Biochemist: Our target is a DUF6894 domain-containing protein from Alphaproteobacteria, possibly just one domain of it: MGRFYFHLKSAGVVIPDEEGQDLPSLSVAQCEALSSARELLANAIKAGRSELPESFVIADEEGRVLDTIQLATVRPKSLNK

The starting design is a 70-residue minibinder: QSPIARARFRLESALEMKAIRLSRRYRAGGRYTERLLARIRELLEEADRAESEEELAEVDREFREFRRSL

This is the structural model for those sequences.
Amino acid sequence: MGRFYFHLKSAGVVIPDEEGQDLPSLSVAQCEALSSARELLANAIKAGRSELPESFVIADEEGRVLDTIQLATVRPKSLNK
Amino acid sequence: QSPIARARFRLESALEMKAIRLSRRYRAGGRYTERLLARIRELLEEADRAESEEELAEVDREFREFRRSL
Repeated sequence: MGRFYFHLKSAGVVIPDEEGQDLPSLSVAQCEALSSARELLANAIKAGRSELPESFVIADEEGRVLDTIQLATVRPKSLNK
Repeated sequence: QSPIARARFRLESALEMKAIRLSRRYRAGGRYTERLLARIRELLEEADRAESEEELAEVDREFREFRRSL
């Protein structure tokens, strides 16, 4: 059990997670981040947004980066229709 | 990139993440969760329609008030 922070990063902009989430493990936190990235992509498509964050950063309470997930790696093939 | 477009992007990304977190925290959906998500959707629409950094700052202030009320 640990507290994980899910920051968004794009083109010199950091959107910090000020709240964090208590999760059983880093493996679960990674699953949560992948699911969130897919939802962000889906929501951006539905809203017609032209810009998306580039990555999720998983950090601990001390600010140490535990993993970085590029949103490009979760992009569905049907994005271009 | 214009300062307005950057401010909108930052605000909308934060709003979307809050919506995702809320729907996960209250997995069953419930009427309370639906009301919270509807408020975030209203703020997203306001951010989309904003034509100045001042208008985006007002939406951001409403978002902070929303978070404080939780």

How does it sit?

Structural biologist: Mostly through its first helix. Binder F9, S13, M17 and I20 cover a largely hydrophobic patch including target L8, I15, L40, P53 and F56. Around it, binder E12 and E16 pair with target R49, while K18, R21, R24 and third-helix R67 meet acidic target residues. All structures and binding effects here are computed estimates, untested by experiment.

Biochemist: Binder F9 rests against target S10, E51, L52 and P53, and R21 pairs with target D17 and E19. Does F9E+R21Y hold the target more firmly?

Structural biologist: No, far less firmly, by prediction. No reliable binding arrangement emerges. Putting an acid beside target E51 and removing salt bridges could both hurt.

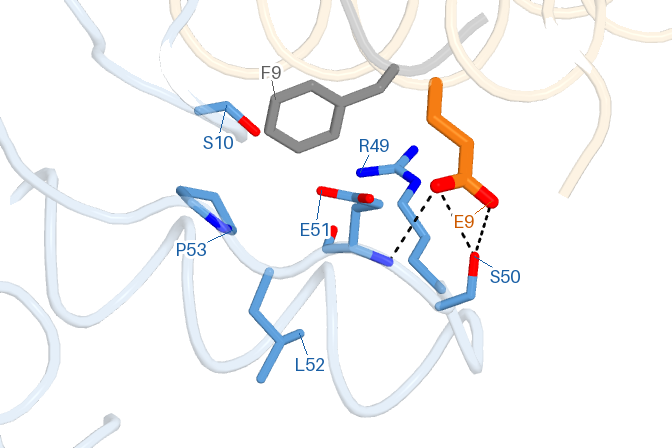
F9E near target S10, E51, L52 and P53, with the old side chain gray, the new one orange and target residues blue. Dashes in these pictures mark polar contacts in a single prediction; the text follows the consensus of the predictions, so the two can differ.

Biochemist: Binder S13 touches target I15, and R25 grazes target E19. Could S13M+R25Q boost affinity?

Structural biologist: Yes, it is predicted to boost binding, and this candidate becomes the current lead. M13 reaches both target I15 and P53, plausibly covering more hydrophobic surface, while Q25 makes no lasting contact. Binder R64 and R67 also gain salt bridges to target E18 and E19, respectively.

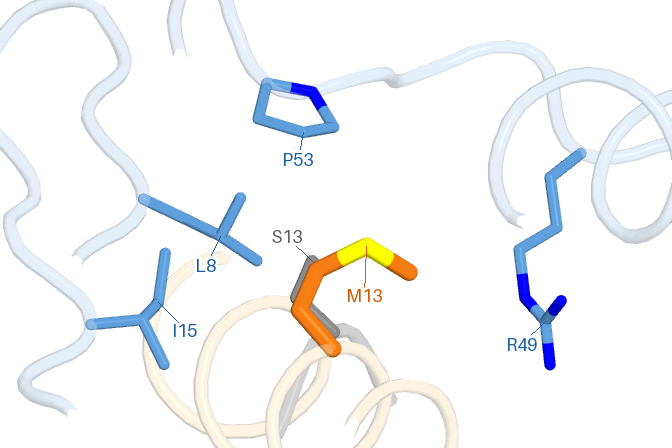
S13M near target L8, I15 and P53.

Biochemist: Binder M17 nestles among target L8, S36, L40 and F56, while S23 makes no lasting contact. Is binding worse or better with M17Y+S23T?

Structural biologist: Much worse, as modeled. Y17 trades target L8 for F6, and T23 stays unengaged. A rigid, hydroxyl-tipped ring may fit this hollow less well than flexible methionine.

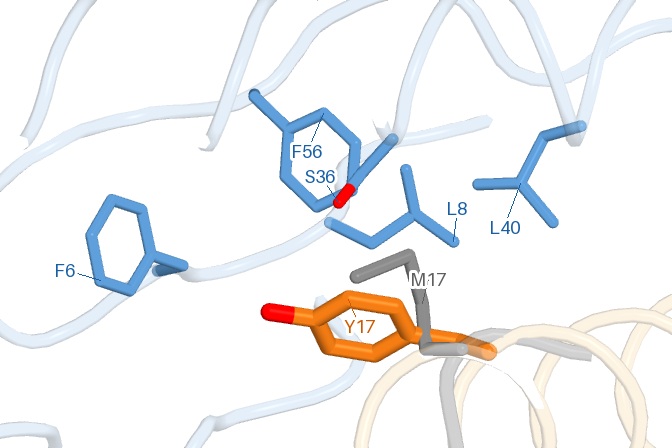
M17Y among target F6, L8, S36, L40 and F56.

Biochemist: Binder Q1 hydrogen-bonds to target E51, R10 touches target V13 and I15, E12 pairs with target R49, and L44 skims it. Does Q1P+R10E+E12I+L44H tighten the hold?

Structural biologist: Yes, the predicted hold is firmer, so all these mutations enter the current lead. Yet P1 loses the hydrogen bond, E10 keeps only target I15, and I12 and H44 merely brush target R49. The contacts don't explain the gain.

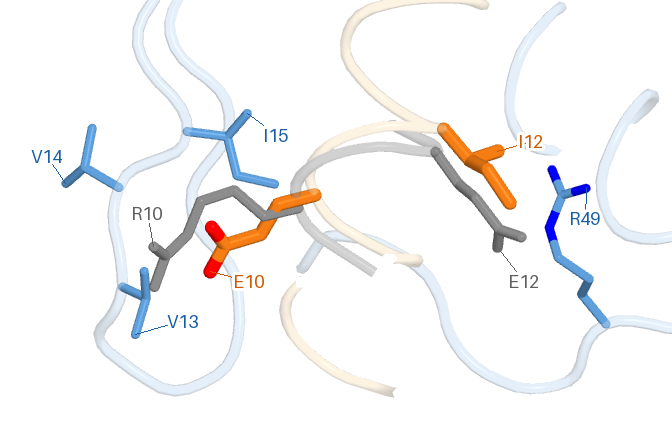
R10E+E12I near target V13, I15 and R49.

Biochemist: Binder I12 grazes target R49, while E16 forms a salt bridge with it and hydrogen-bonds to target N43. Could I12Y+E16K raise affinity?

Structural biologist: No, it is predicted to reduce binding sharply. Y12 finds no stable partner, and K16 swaps those polar links for contact with target L40. A positive charge near target R49 is a plausible culprit.

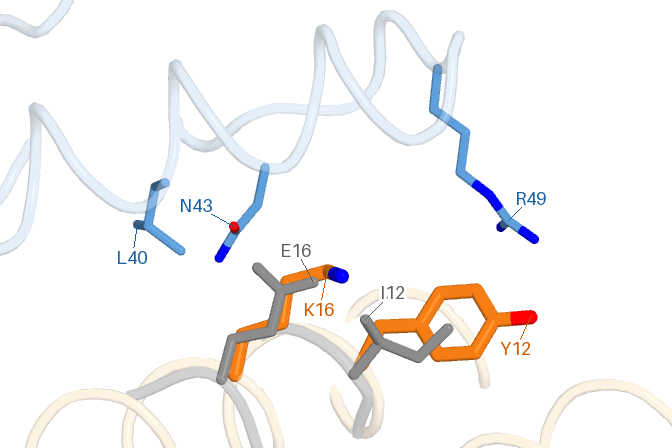
I12Y+E16K near target L40, N43 and R49.

Biochemist: Binder F9 lies against target E51, L52 and P53, while K18, R21 and R64 pair with the target's acidic loop, D17 to E19. Worse or better with F9L+K18P+R21D+R64K?

Structural biologist: Far worse, in the prediction, with no dependable placement. Proline may disrupt the helix, aspartate may repel that loop, and the ring is gone, so blame can't be assigned.

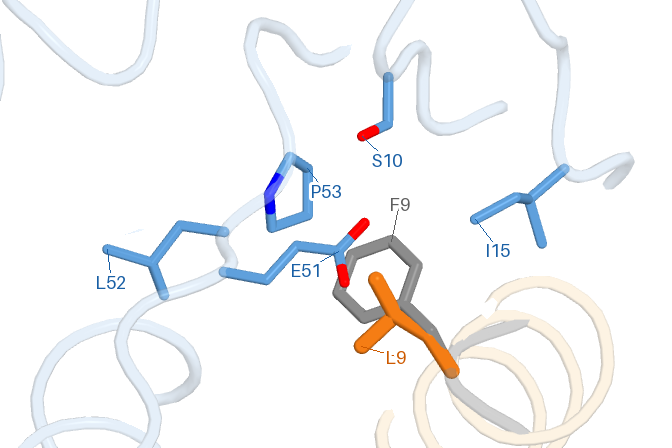
F9L near target E51, L52 and P53, with the variant overlaid on the earlier pose.

Biochemist: Binder E10 touches target I15, and R64 pairs with target E18. Does changing them along with that ring, F9I+E10R+R64H, give a firmer grip?

Structural biologist: No, a much looser one is expected. The binder docks differently: I9 disengages, R10 pairs with target E19, and H64 hydrogen-bonds to target E39. Perhaps the ring helps fix the orientation.

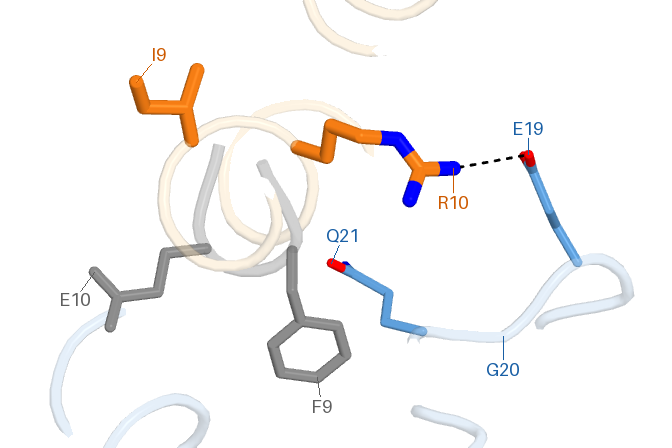
F9I+E10R near target E19, G20 and Q21, with the old binder overlaid on the new pose.

Biochemist: Binder K18 pairs with target E19, and I20 sits against target S36, E39 and L40. Could K18R+I20V strengthen binding?

Structural biologist: No, the modeled binding is weaker. R18 keeps the salt bridge, but binder R21 loses its own to target E19. The shorter V20 no longer reaches target L40, so looser packing may contribute.

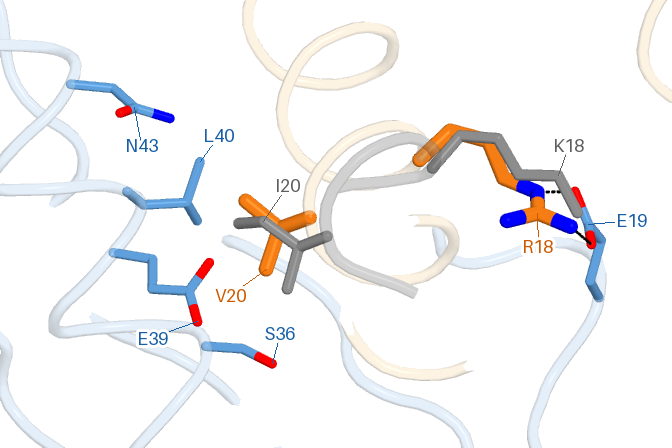
K18R+I20V near target E19, S36, E39 and L40.

Biochemist: Binder F9 still covers target P53, and E16 links target N43 and R49. Is F9I+E16M worse or better?

Structural biologist: Predicted to be much worse, without a trustworthy docking position. Isoleucine lacks the ring's broad face, and methionine cannot form a salt bridge; either could matter.

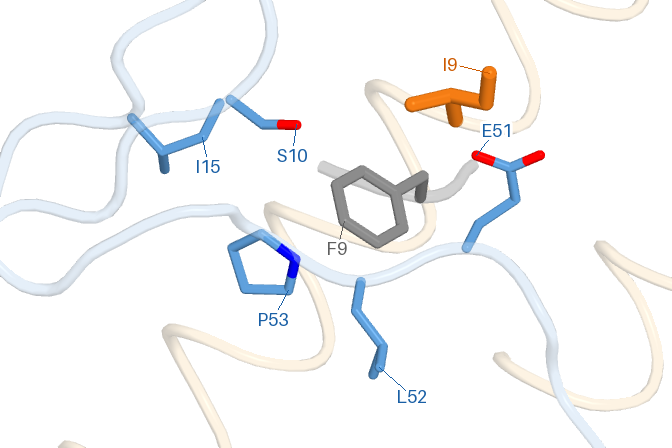
F9I near target S10, E51, L52 and P53.

Biochemist: With binder I12 skimming target R49 and E16 paired to it, does I12P+E16S bind more firmly?

Structural biologist: No, far less firmly in the model. P12 still skims target R49, and S16 only grazes target L40. Binder D48 picks up R49, apparently without offsetting the lost glutamate or a proline's likely strain on the helix.

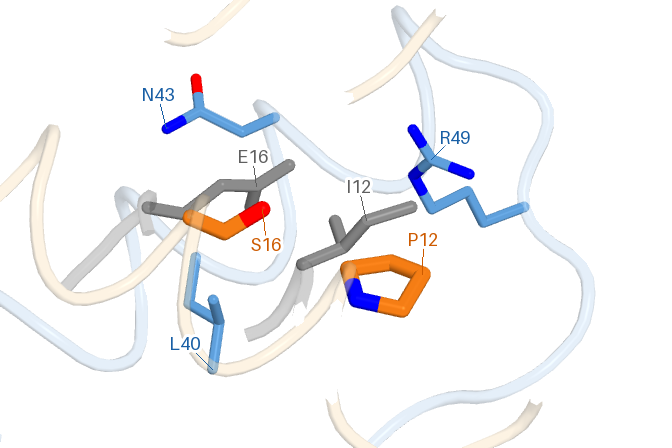
I12P+E16S near target L40, N43 and R49.

Biochemist: Binder I4 in the first helix, G30 in a loop and E34 in the second helix have no lasting target contacts. Could I4V+G30D+E34R boost affinity?

Structural biologist: Yes, it is expected to, making this the current lead. The replacements don't engage the target either, so contacts offer no explanation. An effect on the binder's own fold is conceivable.

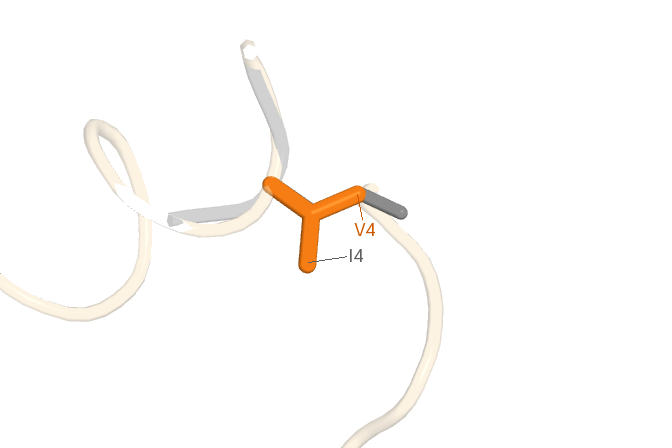
I4V, with no target residue close enough to draw.

Biochemist: Binder M13 covers target I15 and P53, M17 meets target S36, L40 and F56, and K18 pairs with target E19. Worse or better with M13E+M17L+K18R?

Structural biologist: Much worse, computationally, and the placement becomes uncertain. Burying glutamate on a hydrophobic patch is probably costly, and branched leucine may not fit where methionine does.

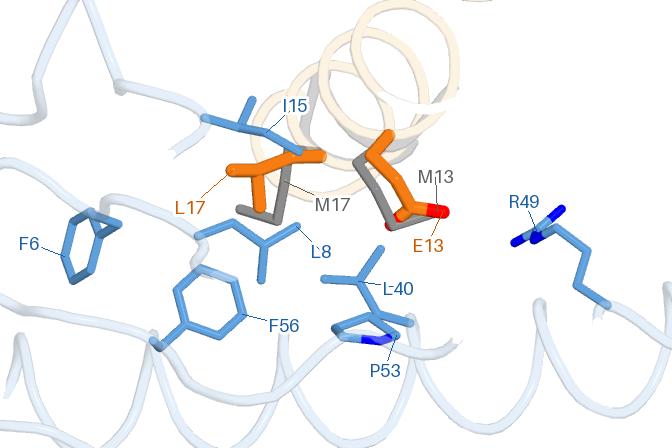
M13E+M17L near target I15, L40, P53 and F56.

Biochemist: Binder R21 engages target D17, E19 and Q21; R24 engages target E32, S35 and S36; I12 and H44 brush target R49. Does I12H+R21A+R24V+H44F hold more tightly?

Structural biologist: No, the predicted hold is far weaker, with no convincing arrangement. Neither alanine nor valine can supply arginine's salt bridges and hydrogen bonds, which may account for it.

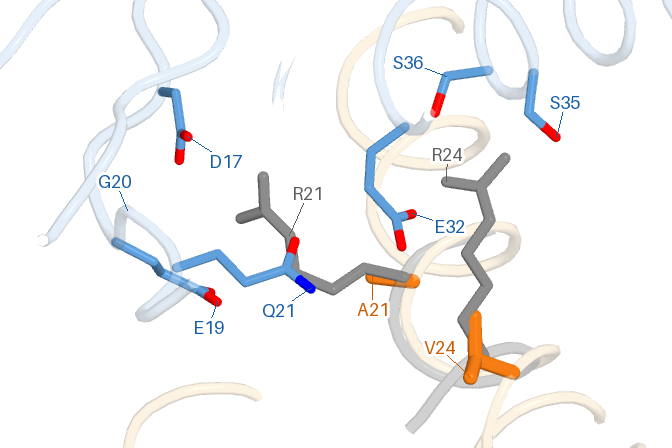
R21A+R24V near target D17, E19, E32 and S35, with the variant overlaid on the earlier pose.

Biochemist: Binder F9 touches target S10 and E51 to P53, E10 touches target I15, and K18 pairs with target E19. Could F9L+E10L+K18D improve affinity?

Structural biologist: No, it is expected to cut binding greatly, and the complex can't be placed reliably. Aspartate would face a like charge, and leucine may underfill the ring's site.

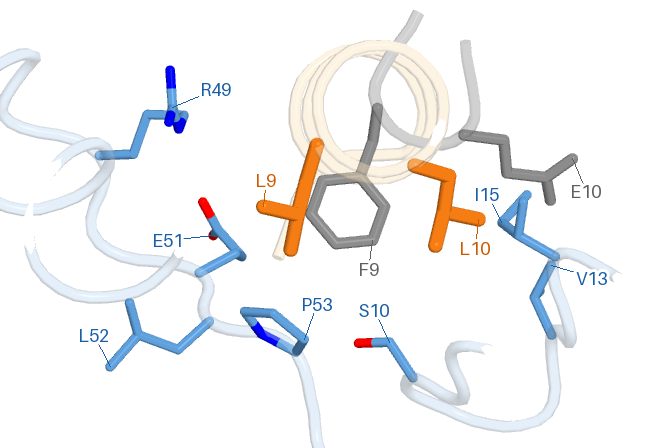
F9L+E10L near target S10, I15, L52 and P53.

Biochemist: Binder E16, R24 and R67 pair with target R49, E32 and E18, respectively, and I12 grazes R49. Is I12K+E16V+R24L+R67Y worse or better?

Structural biologist: Far worse is the prediction, with no settled binding mode. Uncharged replacements cannot keep those salt bridges, and K12 might repel target R49.

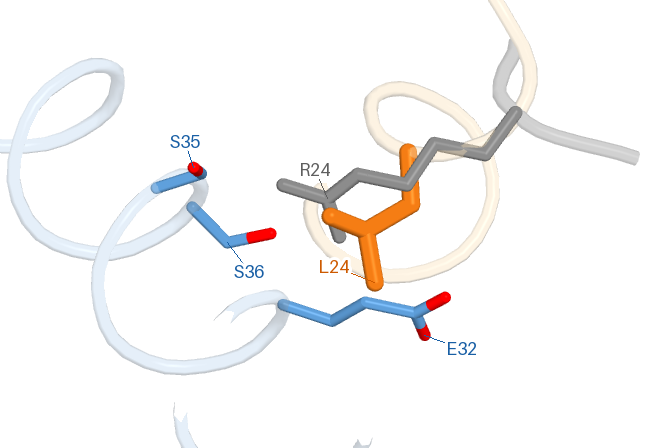
R24L near target E32, S35 and S36.

Biochemist: Binder E16 pairs with target R49, K18 with target E19, and R64 and R67 with target E18. Does E16D+K18E+R64K+R67K bind more firmly?

Structural biologist: No, much less firmly, as computed. D16 touches target L40 but loses N43 and R49, while the other replacements disengage. Only position 18 changes charge, so side-chain reach and shape may matter too.

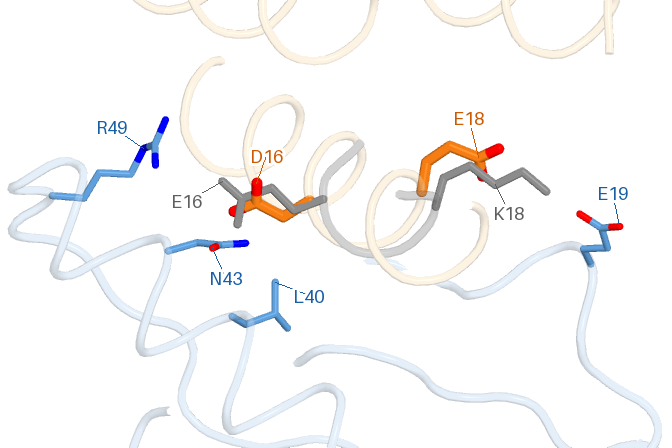
E16D+K18E near target E19, L40, N43 and R49.

Biochemist: Binder F9 covers target P53, I12 brushes target R49, and R21 and R24 pair with target D17, E19 and E32. Could F9S+I12Q+R21I+R24F boost binding?

Structural biologist: No, predicted binding drops steeply. The binder shifts: S9 and Q12 skim target R49, I21 meets target F6, and F24 leans on target E32. These contacts seem poor substitutes for the ring and salt bridges.

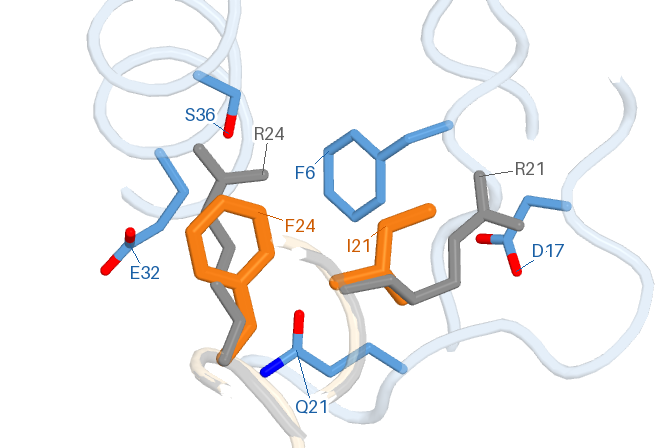
R21I+R24F near target F6, D17 and E32, with the old binder overlaid on the new pose.

Biochemist: Binder F9 lies on target S10 and E51 to P53, E16 links target N43 and R49, and H44 grazes R49. Worse or better with F9L+E16Y+H44Q?

Structural biologist: Much worse, by prediction. L9 only brushes target S10 and E51, and Q44 disengages. Y16 touches target L40 and N43 and hydrogen-bonds to R49, but that probably can't replace the charge pairing and the lost packing at position 9.

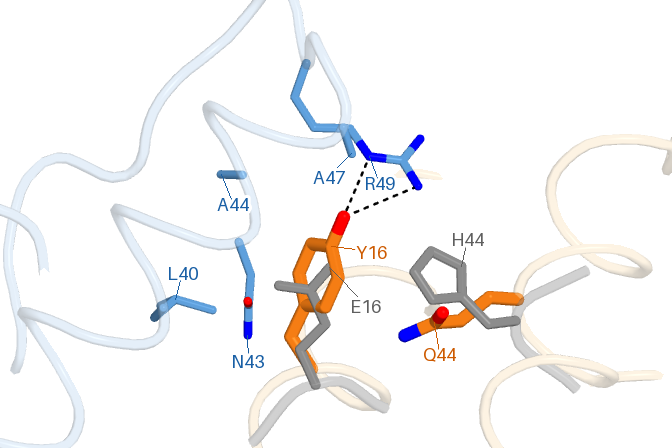
E16Y+H44Q near target L40, N43 and R49.

Biochemist: Which design comes out best?

Structural biologist: The current lead, carrying S13M+R25Q, Q1P+R10E+E12I+L44H and I4V+G30D+E34R. It is predicted to bind far better than the start, through a confidently modeled interface. Its sequence is: PSPVARARFELIMALEMKAIRLSRQYRAGDRYTRRLLARIRELHEEADRAESEEELAEVDREFREFRRSL

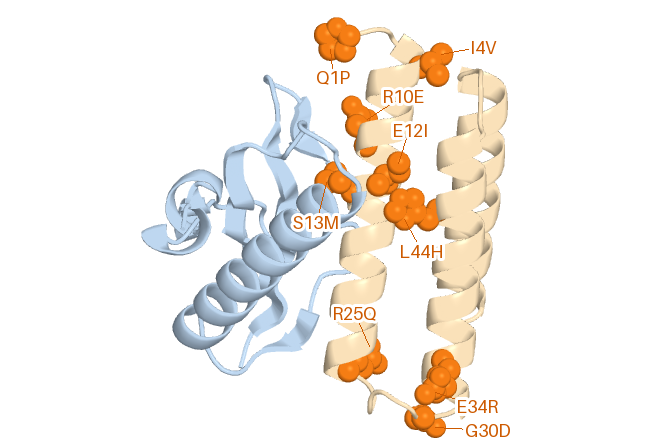
The final complex, with the target pale blue, the binder pale orange and side chains that differ from the start as orange spheres.

Biochemist: So what does this target want?

Structural biologist: The predictions favor a helix with a hydrophobic center: binder F9 against target L52 and P53, M13 over target I15 and P53, M17 against target L40 and F56, and I20 reaching L40. Around that, they favor complementary charges: binder E16 for target N43 and R49, K18 and R21 for target D17 and E19, R24 for target E32 and nearby serines, and R64 and R67 for target E18.

Because mutations always come in groups, each preference is an inference. Still, every candidate replacing binder F9, E16, M17, R21 or R24 is predicted to bind far worse. The models argue against acids in the hydrophobic center or facing the target's acidic loop, prolines within the binding helix, smaller side chains at binder positions 9, 16 and 20, and trading the interface arginines for hydrophobic residues.